User: What is the target, and how does the starting design sit on it?

Reply: The target is the CRISPR type III-B/RAMP module-associated protein Cmr5 from a Deltaproteobacteria bacterium, and the design is a 72-residue helical minibinder that meets it with helices 1 and 3. Every structure and binding outcome here is computed, not measured.

User: Here are the sequences.

Target: MPDLGQQRAAHAWRCVLQECSKEYTNLAKSAPALIMSNGLMPTLAFYKAKNKEHHQALLKHLLEWLKNRFSEIEKADFAATMKFLHSSESANYRRATEETLELLRWIRQFAPAISGDPAEE

Starting design: DELRKELLKSLKEFDRLAKEYSATGDEKIYEKIKESEKKTQEIARKIYESQGDYGAIEAVNMMMQAMLNAYQ

The predicted pose of the binder on its target:
């Protein structure tokens, strides 16, 4: 039976095996800094508002992982996730942030192998 | 770019085989997994050699290991 670290890595490779673009890879590279500077909820809201394909893809992947980790989230969608995060105690908000950052570490490692490094032209 | 498309296709095939082996225990599928792993690693090596992507080989090996772990 896979442990949490194995489950997190598996979610990440499934995300990357979906068609990921250089734009998706670049977004995943910048996401941790945005989360650290603005917080998890503002970052998710920003991606939702952009309504570009790569923002929506990364948003979807993060929401799915959070649903996996927090049974209180009713569905893997923006509204349910924000409802949970808005009402959560600081410990749960911090755990959600940590889970998102850990997933992004894997995505950032895997995605360039598939999409190519965005800095390569 | 063509190599990256080949890599994606090869990793998807590896994932499919790993899932099938987990479900069936069929040793013929296990042999196909070994062949798929070798092919995938060869593609990753070509990417490294042609494009200077130092991380491609490590990332591919880690992805294949994550696939095998996911189906235990």
């Amino acid at each position: 039976m896979p442990d949490l670290g194995q489950q997190r890595a598996a979610h990440a490779w499934r995300c990357v095996l979906q068609e990921c673009s250089k734009e998706y890879t670049n977004l995943a590279k910048s996401a941790p800094a945005l989360i650290m500077s603005n917080g998890l909820m503002p970052t998710l809201a920003f991606y939702k508002a952009k309504n570009k394909e790569h923002h929506q893809a990364l948003l979807k992947h993060l929401l799915e992982w959070l649903k996996n980790r927090f049974s209180e989230i009713e569905k893997a969608d923006f509204a349910a996730t924000m409802k949970f995060l808005h009402s959560s105690e600081s410990a749960n908000y911090r755990r959600a942030t940590e889970e998102t950052l850990e997933l992004l570490r894997w995505i950032r490692q895997f995605a360039p192998a598939i999409s190519g490094d965005p800095a390569e032209e | 770019d063509e190599l990256r498309k080949e890599l994606l296709k090869s990793l998807k095939e590896f994932d499919r085989l790993a899932k099938e082996y987990s479900a069936t225990g069929d040793e013929k599928i296990y042999e196909k997994i070994k062949e798929s792993e070798k092919k995938t690693q060869e593609i990753a090596r070509k990417i490294y050699e042609s494009q200077g992507d130092y991380g491609a080989i490590e990332a591919v090996n880690m992805m294949m290991q994550a696939m095998l772990n996911a189906y235990q």

Which residues meet?

Reply: On binder helix 1, R4 hydrogen bonds to the backbone of target P112 and A113, while L7, L8 and K12 cover target I114 and L17. On helix 3, M62 rests against target W106 and Q109, M63 against W13 and F110, A66 against A9, M67 against W13, and N69 against Q6. Each new design is compared with the template, the best design so far.

User: What does the binder mutation M62A do?

Reply: Predicted binding is about the same, so the template stays. Alanine gives up methionine's contact with target W106 and only grazes Q109 and F110, which suggests the long side chain contributes little here.

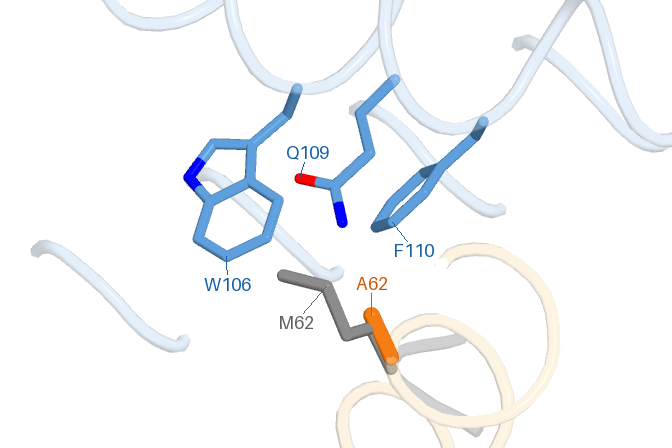
M62A beside target W106, Q109 and F110, with the old side chain gray, the new one orange and target residues blue. Here and below, any dashes link polar atoms that lie close in one sampled model; the discussion ignores those that don't recur across predictions.

User: And D15E with M63R?

Reply: Computed binding goes down sharply, and the binder has no reliable placement. In the template, D15 brushes target W13 and M63 lies against W13 and F110. Burying a charge among those rings could be costly, but the two mutations aren't separated.

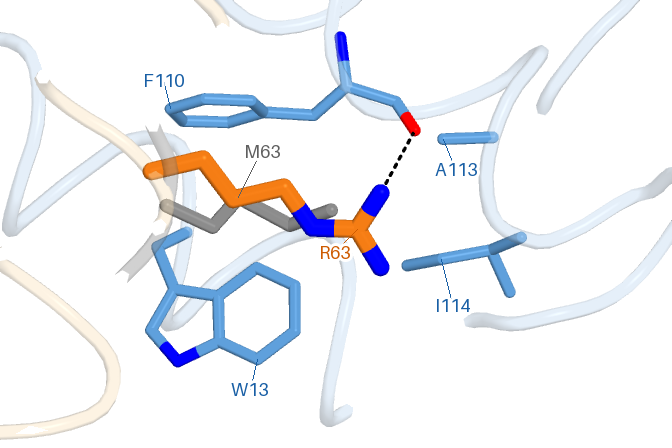
M63R with target W13, F110, A113 and I114.

User: What about A18V with A59R?

Reply: Predicted binding is stronger, and both mutations enter the template. Binder position 18, on helix 1, has no steady target contact either way. On helix 3, A59 only skims the target, whereas arginine hydrogen bonds to the backbone of Q109 and lies along P112 and A113. That makes R59 the likelier contributor, though V18 may matter too.

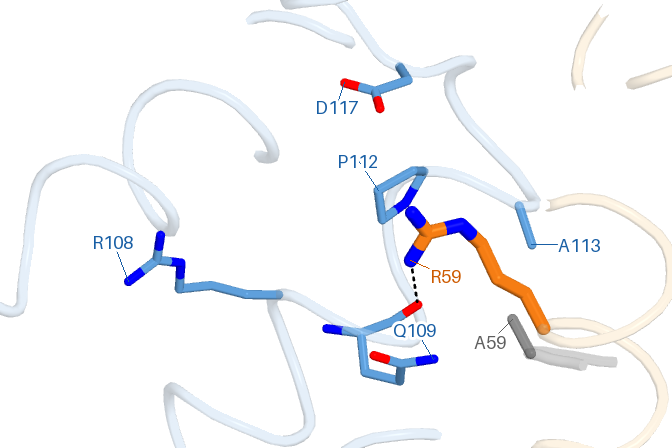
A59R with target R108, Q109, P112, A113 and D117.

User: How does L8Y with A66S fare?

Reply: Predicted binding is much weaker, with no trustworthy arrangement of the complex. The template's L8 fits against target L17, C20 and I114, and A66 lightly touches A9, W13 and F110. Both mutations bring a hydroxyl to largely nonpolar surroundings, and tyrosine adds bulk, so either could be responsible.

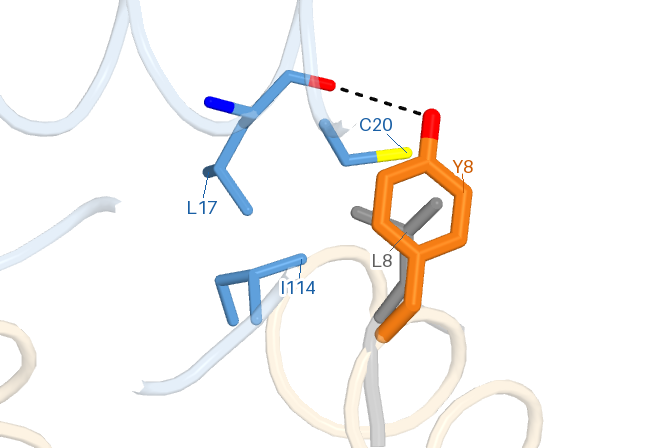
L8Y with target L17, C20 and I114.

User: What happens with R59L?

Reply: Computed binding drops steeply, and the binder's position becomes uncertain. Leucine is hydrophobic enough for target P112 and A113, but its side chain cannot make arginine's hydrogen bond to the Q109 backbone. Losing that bond is a plausible cause.

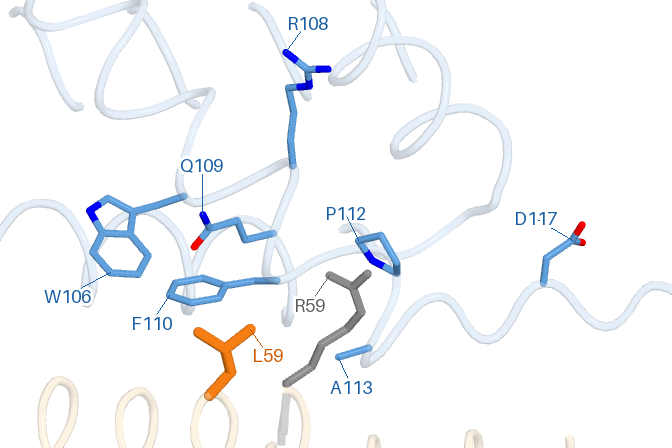
R59L with target Q109, P112, A113 and their neighbors.

User: And L8M together with A66L?

Reply: This design has far weaker predicted binding and no dependable docking. Methionine replaces the branched leucine against target L17, C20 and I114, while leucine needs more room than alanine near W13 and F110. Poor fit at either site could explain it, even though both stay hydrophobic.

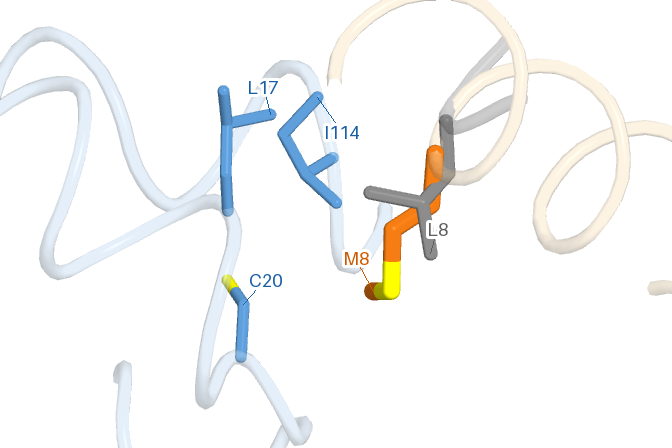
L8M with target L17, C20 and I114.

User: What do L11F and Y71W do?

Reply: Computed binding goes down a long way, leaving the complex ill defined. In the template, binder L11 contacts target L17, and Y71 hydrogen bonds to target R14. Both replacements are larger, and tryptophan lacks tyrosine's hydroxyl. Crowding or a lost bond may be at work.

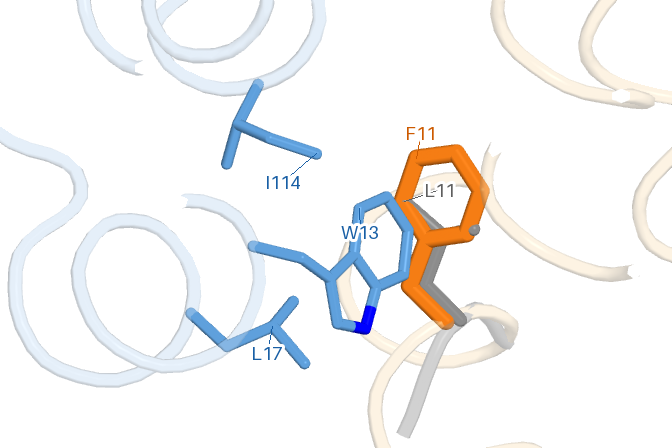
L11F with target W13, L17 and I114.

User: How about M67F?

Reply: Predicted binding is much weaker, and no convincing placement emerges. Binder M67 lies against target W13 and L17. A flexible methionine can mold itself to those side chains, where a broad, rigid ring probably cannot.

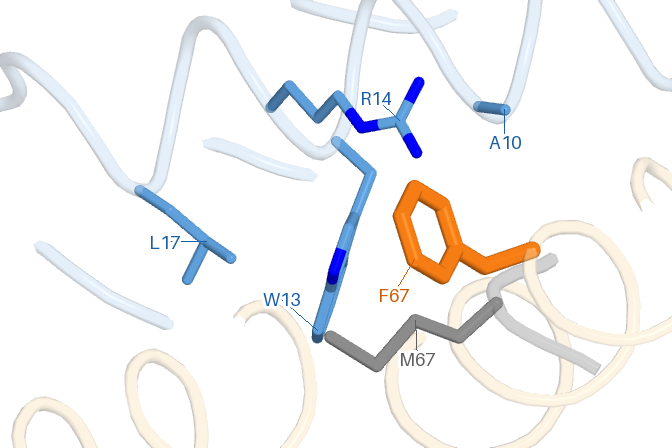
M67F with target A10, W13, R14 and L17.

User: What comes of N69H?

Reply: Computed binding falls sharply. Histidine keeps asparagine's contact with target Q6 and even adds a hydrogen bond to it, so the contacts don't explain the loss. An extra hydrogen bond alone is no evidence of a better design.

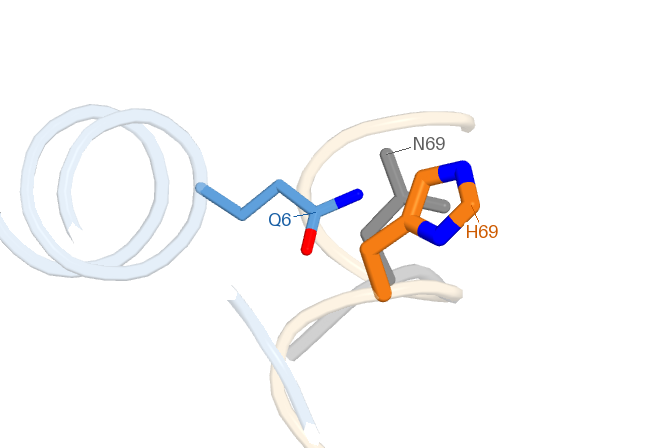
N69H with target Q6.

User: And G52I with M62P?

Reply: Predicted binding is far weaker, with the binder's placement unresolved. G52 sits in a binder loop without steady target contact, and M62 meets target W106 and Q109. Since alanine is tolerated at 62, backbone strain seems likelier than lost contacts: proline disrupts helices, and isoleucine restricts a loop more than glycine does.

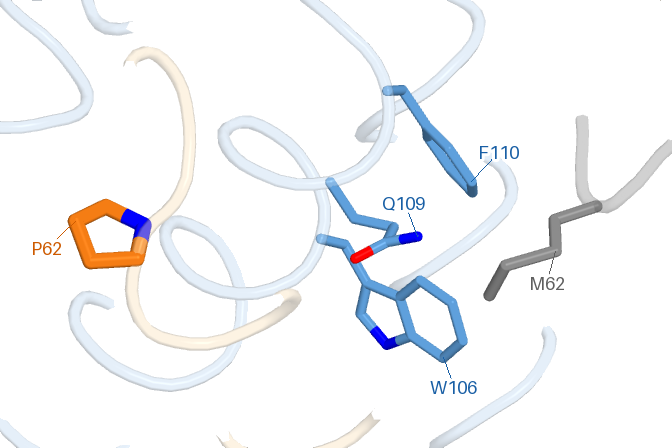
M62P, laid onto the earlier design's pose, with target W106, Q109 and F110.

User: What does R59E do?

Reply: Computed binding goes down heavily, and the binder finds no reliable seat. Glutamate reverses the charge and, like leucine, has no side-chain donor for the backbone carbonyl of target Q109. Both results fit a site that favors a long hydrogen-bond donor.

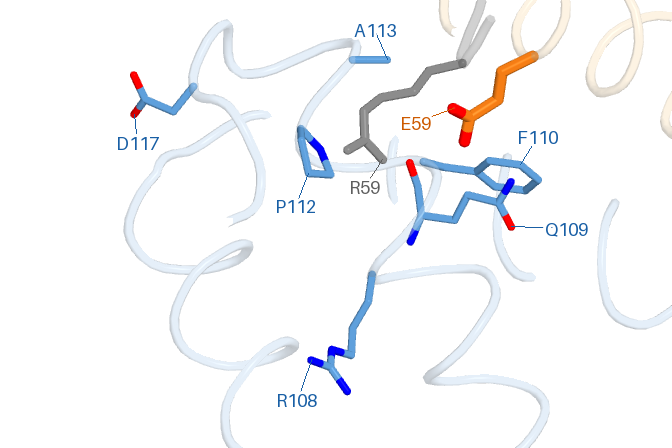
R59E with target Q109, P112, A113, D117 and their neighbors.

User: How does N69T turn out?

Reply: Predicted binding is much weaker. Threonine only grazes target P2 and Q6, where asparagine rests against Q6, and new contacts from binder L11 and M63 to target W13 don't compensate. Taken with histidine, this suggests position 69 is sensitive to side-chain shape.

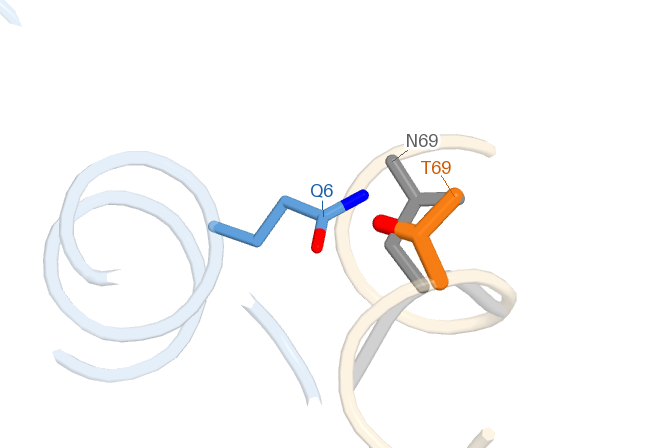
N69T with target Q6.

User: What about A70G?

Reply: Computed binding goes down. Alanine lightly touches target P2, A10 and R14, and glycine loses the touch on R14. Glycine also favors helices less, so it may loosen the end of binder helix 3.

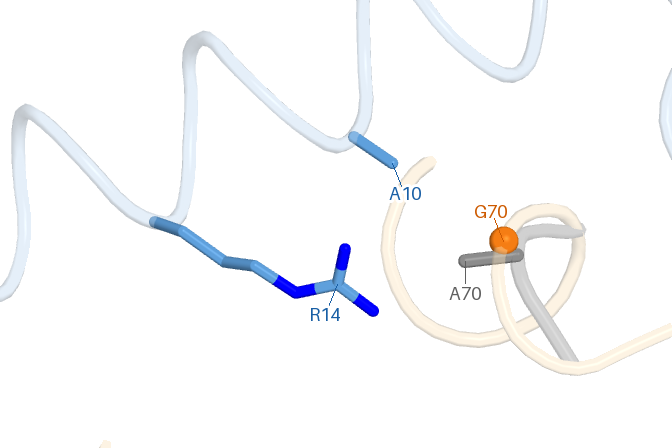
A70G with target A10 and R14.

User: And R4M?

Reply: Predicted binding is far weaker, with no credible docking. Binder R4 hydrogen bonds to the backbone of target P112 and A113 and lies against G116. Methionine is also long but lacks the charged guanidinium group, which probably suits the carbonyls at the end of this target helix.

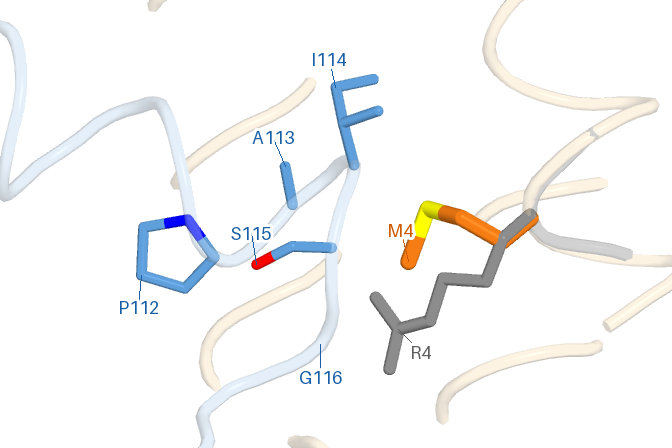
R4M, laid onto the earlier design's pose, with target P112, A113, I114, S115 and G116.

User: What happens with A56V?

Reply: Computed binding goes up substantially, and V56 joins the template. Alanine at this spot on helix 3 has no steady target contact, while valine reaches target A113. Farther away, binder Q72 gains a hydrogen bond to target Q6, so the branched side chain may help seat the whole helix.

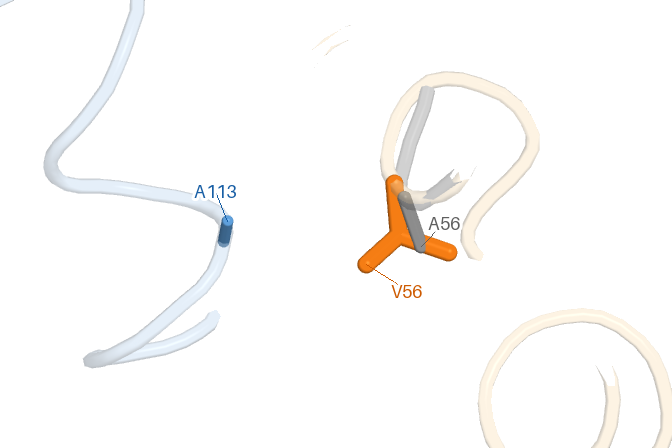
A56V with target A113.

User: How does Q72V do?

Reply: Predicted binding is much weaker. Valine at the binder's C-terminus cannot make glutamine's hydrogen bond to target Q6 and has no steady target contact. Binder M62 also loses target W106, which suggests Q72 helps hold helix 3 in place.

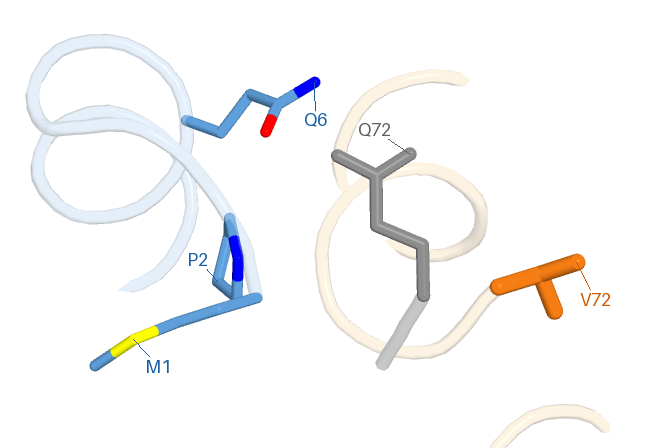
Q72V with target M1, P2 and Q6.

User: What about D15S with N69D?

Reply: Computed binding goes up, and both mutations are carried into the template. S15 still meets target W13, and D69, shaped much like asparagine, still meets Q6. Binder M63 gains contact with W13, and the A66 backbone gains a hydrogen bond to it. A small, neutral serine may let the binder settle around that ring, but neither mutation is tested alone.

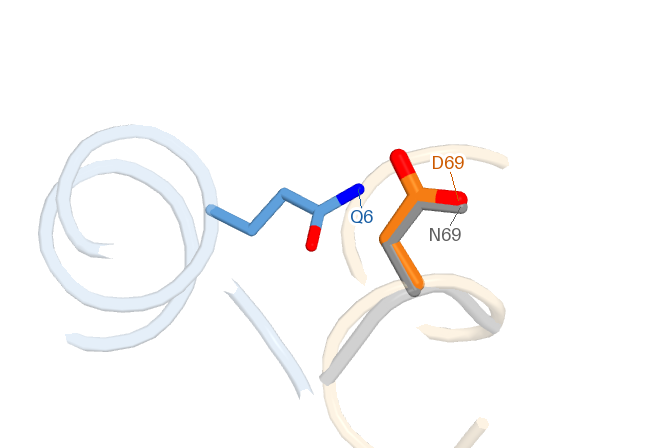
N69D with target Q6.

User: And R4K?

Reply: Predicted binding is far weaker. Lysine keeps the hydrogen bonds to the backbone of target P112 and A113 and adds contact with A113 and I114, so the contacts don't account for it. With the methionine result, this points to arginine's flat guanidinium group rather than length or charge alone.

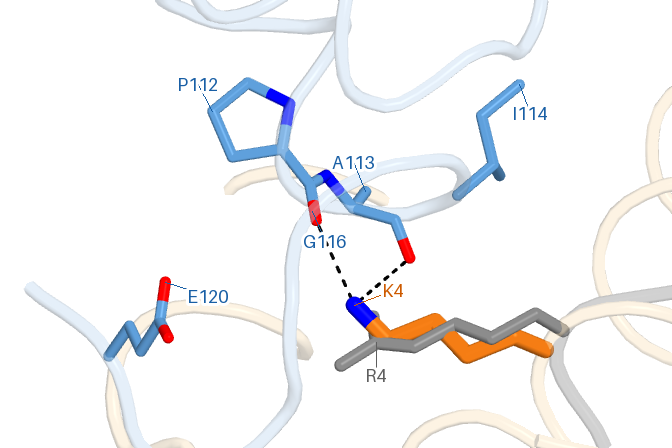
R4K with target P112, A113, I114, G116 and E120.

User: What does V56T do?

Reply: Computed binding is essentially unchanged, and the template keeps valine. Threonine has no steady contact with target A113, so that contact is unlikely to explain valine's benefit by itself. The branched shape the two residues share may matter more.

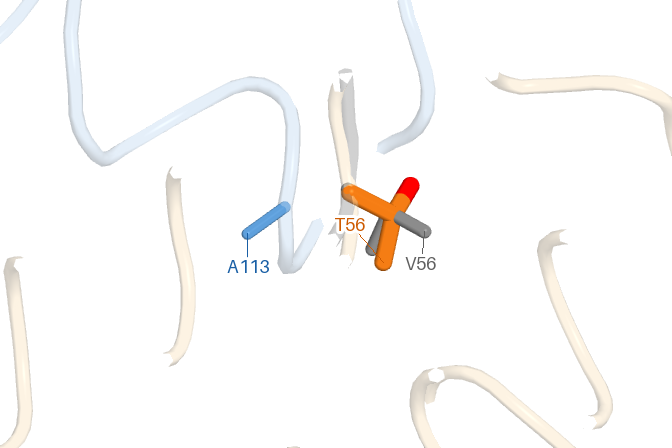
V56T with target A113.

User: Which design is best overall?

Reply: The template carrying D15S, A18V, A56V, A59R and N69D. Its predicted binding is far stronger than the starting design's, and its interface is modelled with confidence.

Final design: DELRKELLKSLKEFSRLVKEYSATGDEKIYEKIKESEKKTQEIARKIYESQGDYGVIERVNMMMQAMLDAYQ

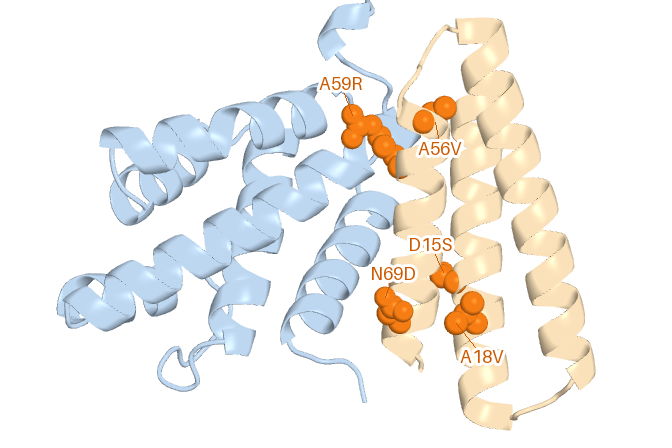
The whole final complex, with the target pale blue, the binder pale orange and side chains that differ from the start as orange spheres.

User: So what does this target want from a binder?

Reply: The predictions favor arginines at binder positions 4 and 59, hydrogen bonding to the target backbone at Q109, P112 and A113, with a small branched residue at 56. They favor leucines at 7 and 8 over target I114 and L17, and methionines at 63 and 67 around W13, though of these only 67 is tested alone. At the other end, they favor Y71 bonding to target R14, Q72 bonding to Q6, and asparagine at 69, or aspartate there alongside S15. Position 62 tolerates alanine.

They disfavor replacing either arginine, even with lysine at 4, as well as phenylalanine at 67, histidine or threonine at 69, glycine at 70 and valine at 72. Paired mutations also suggest, less firmly, avoiding added bulk or charge on the hydrophobic face and proline within helix 3.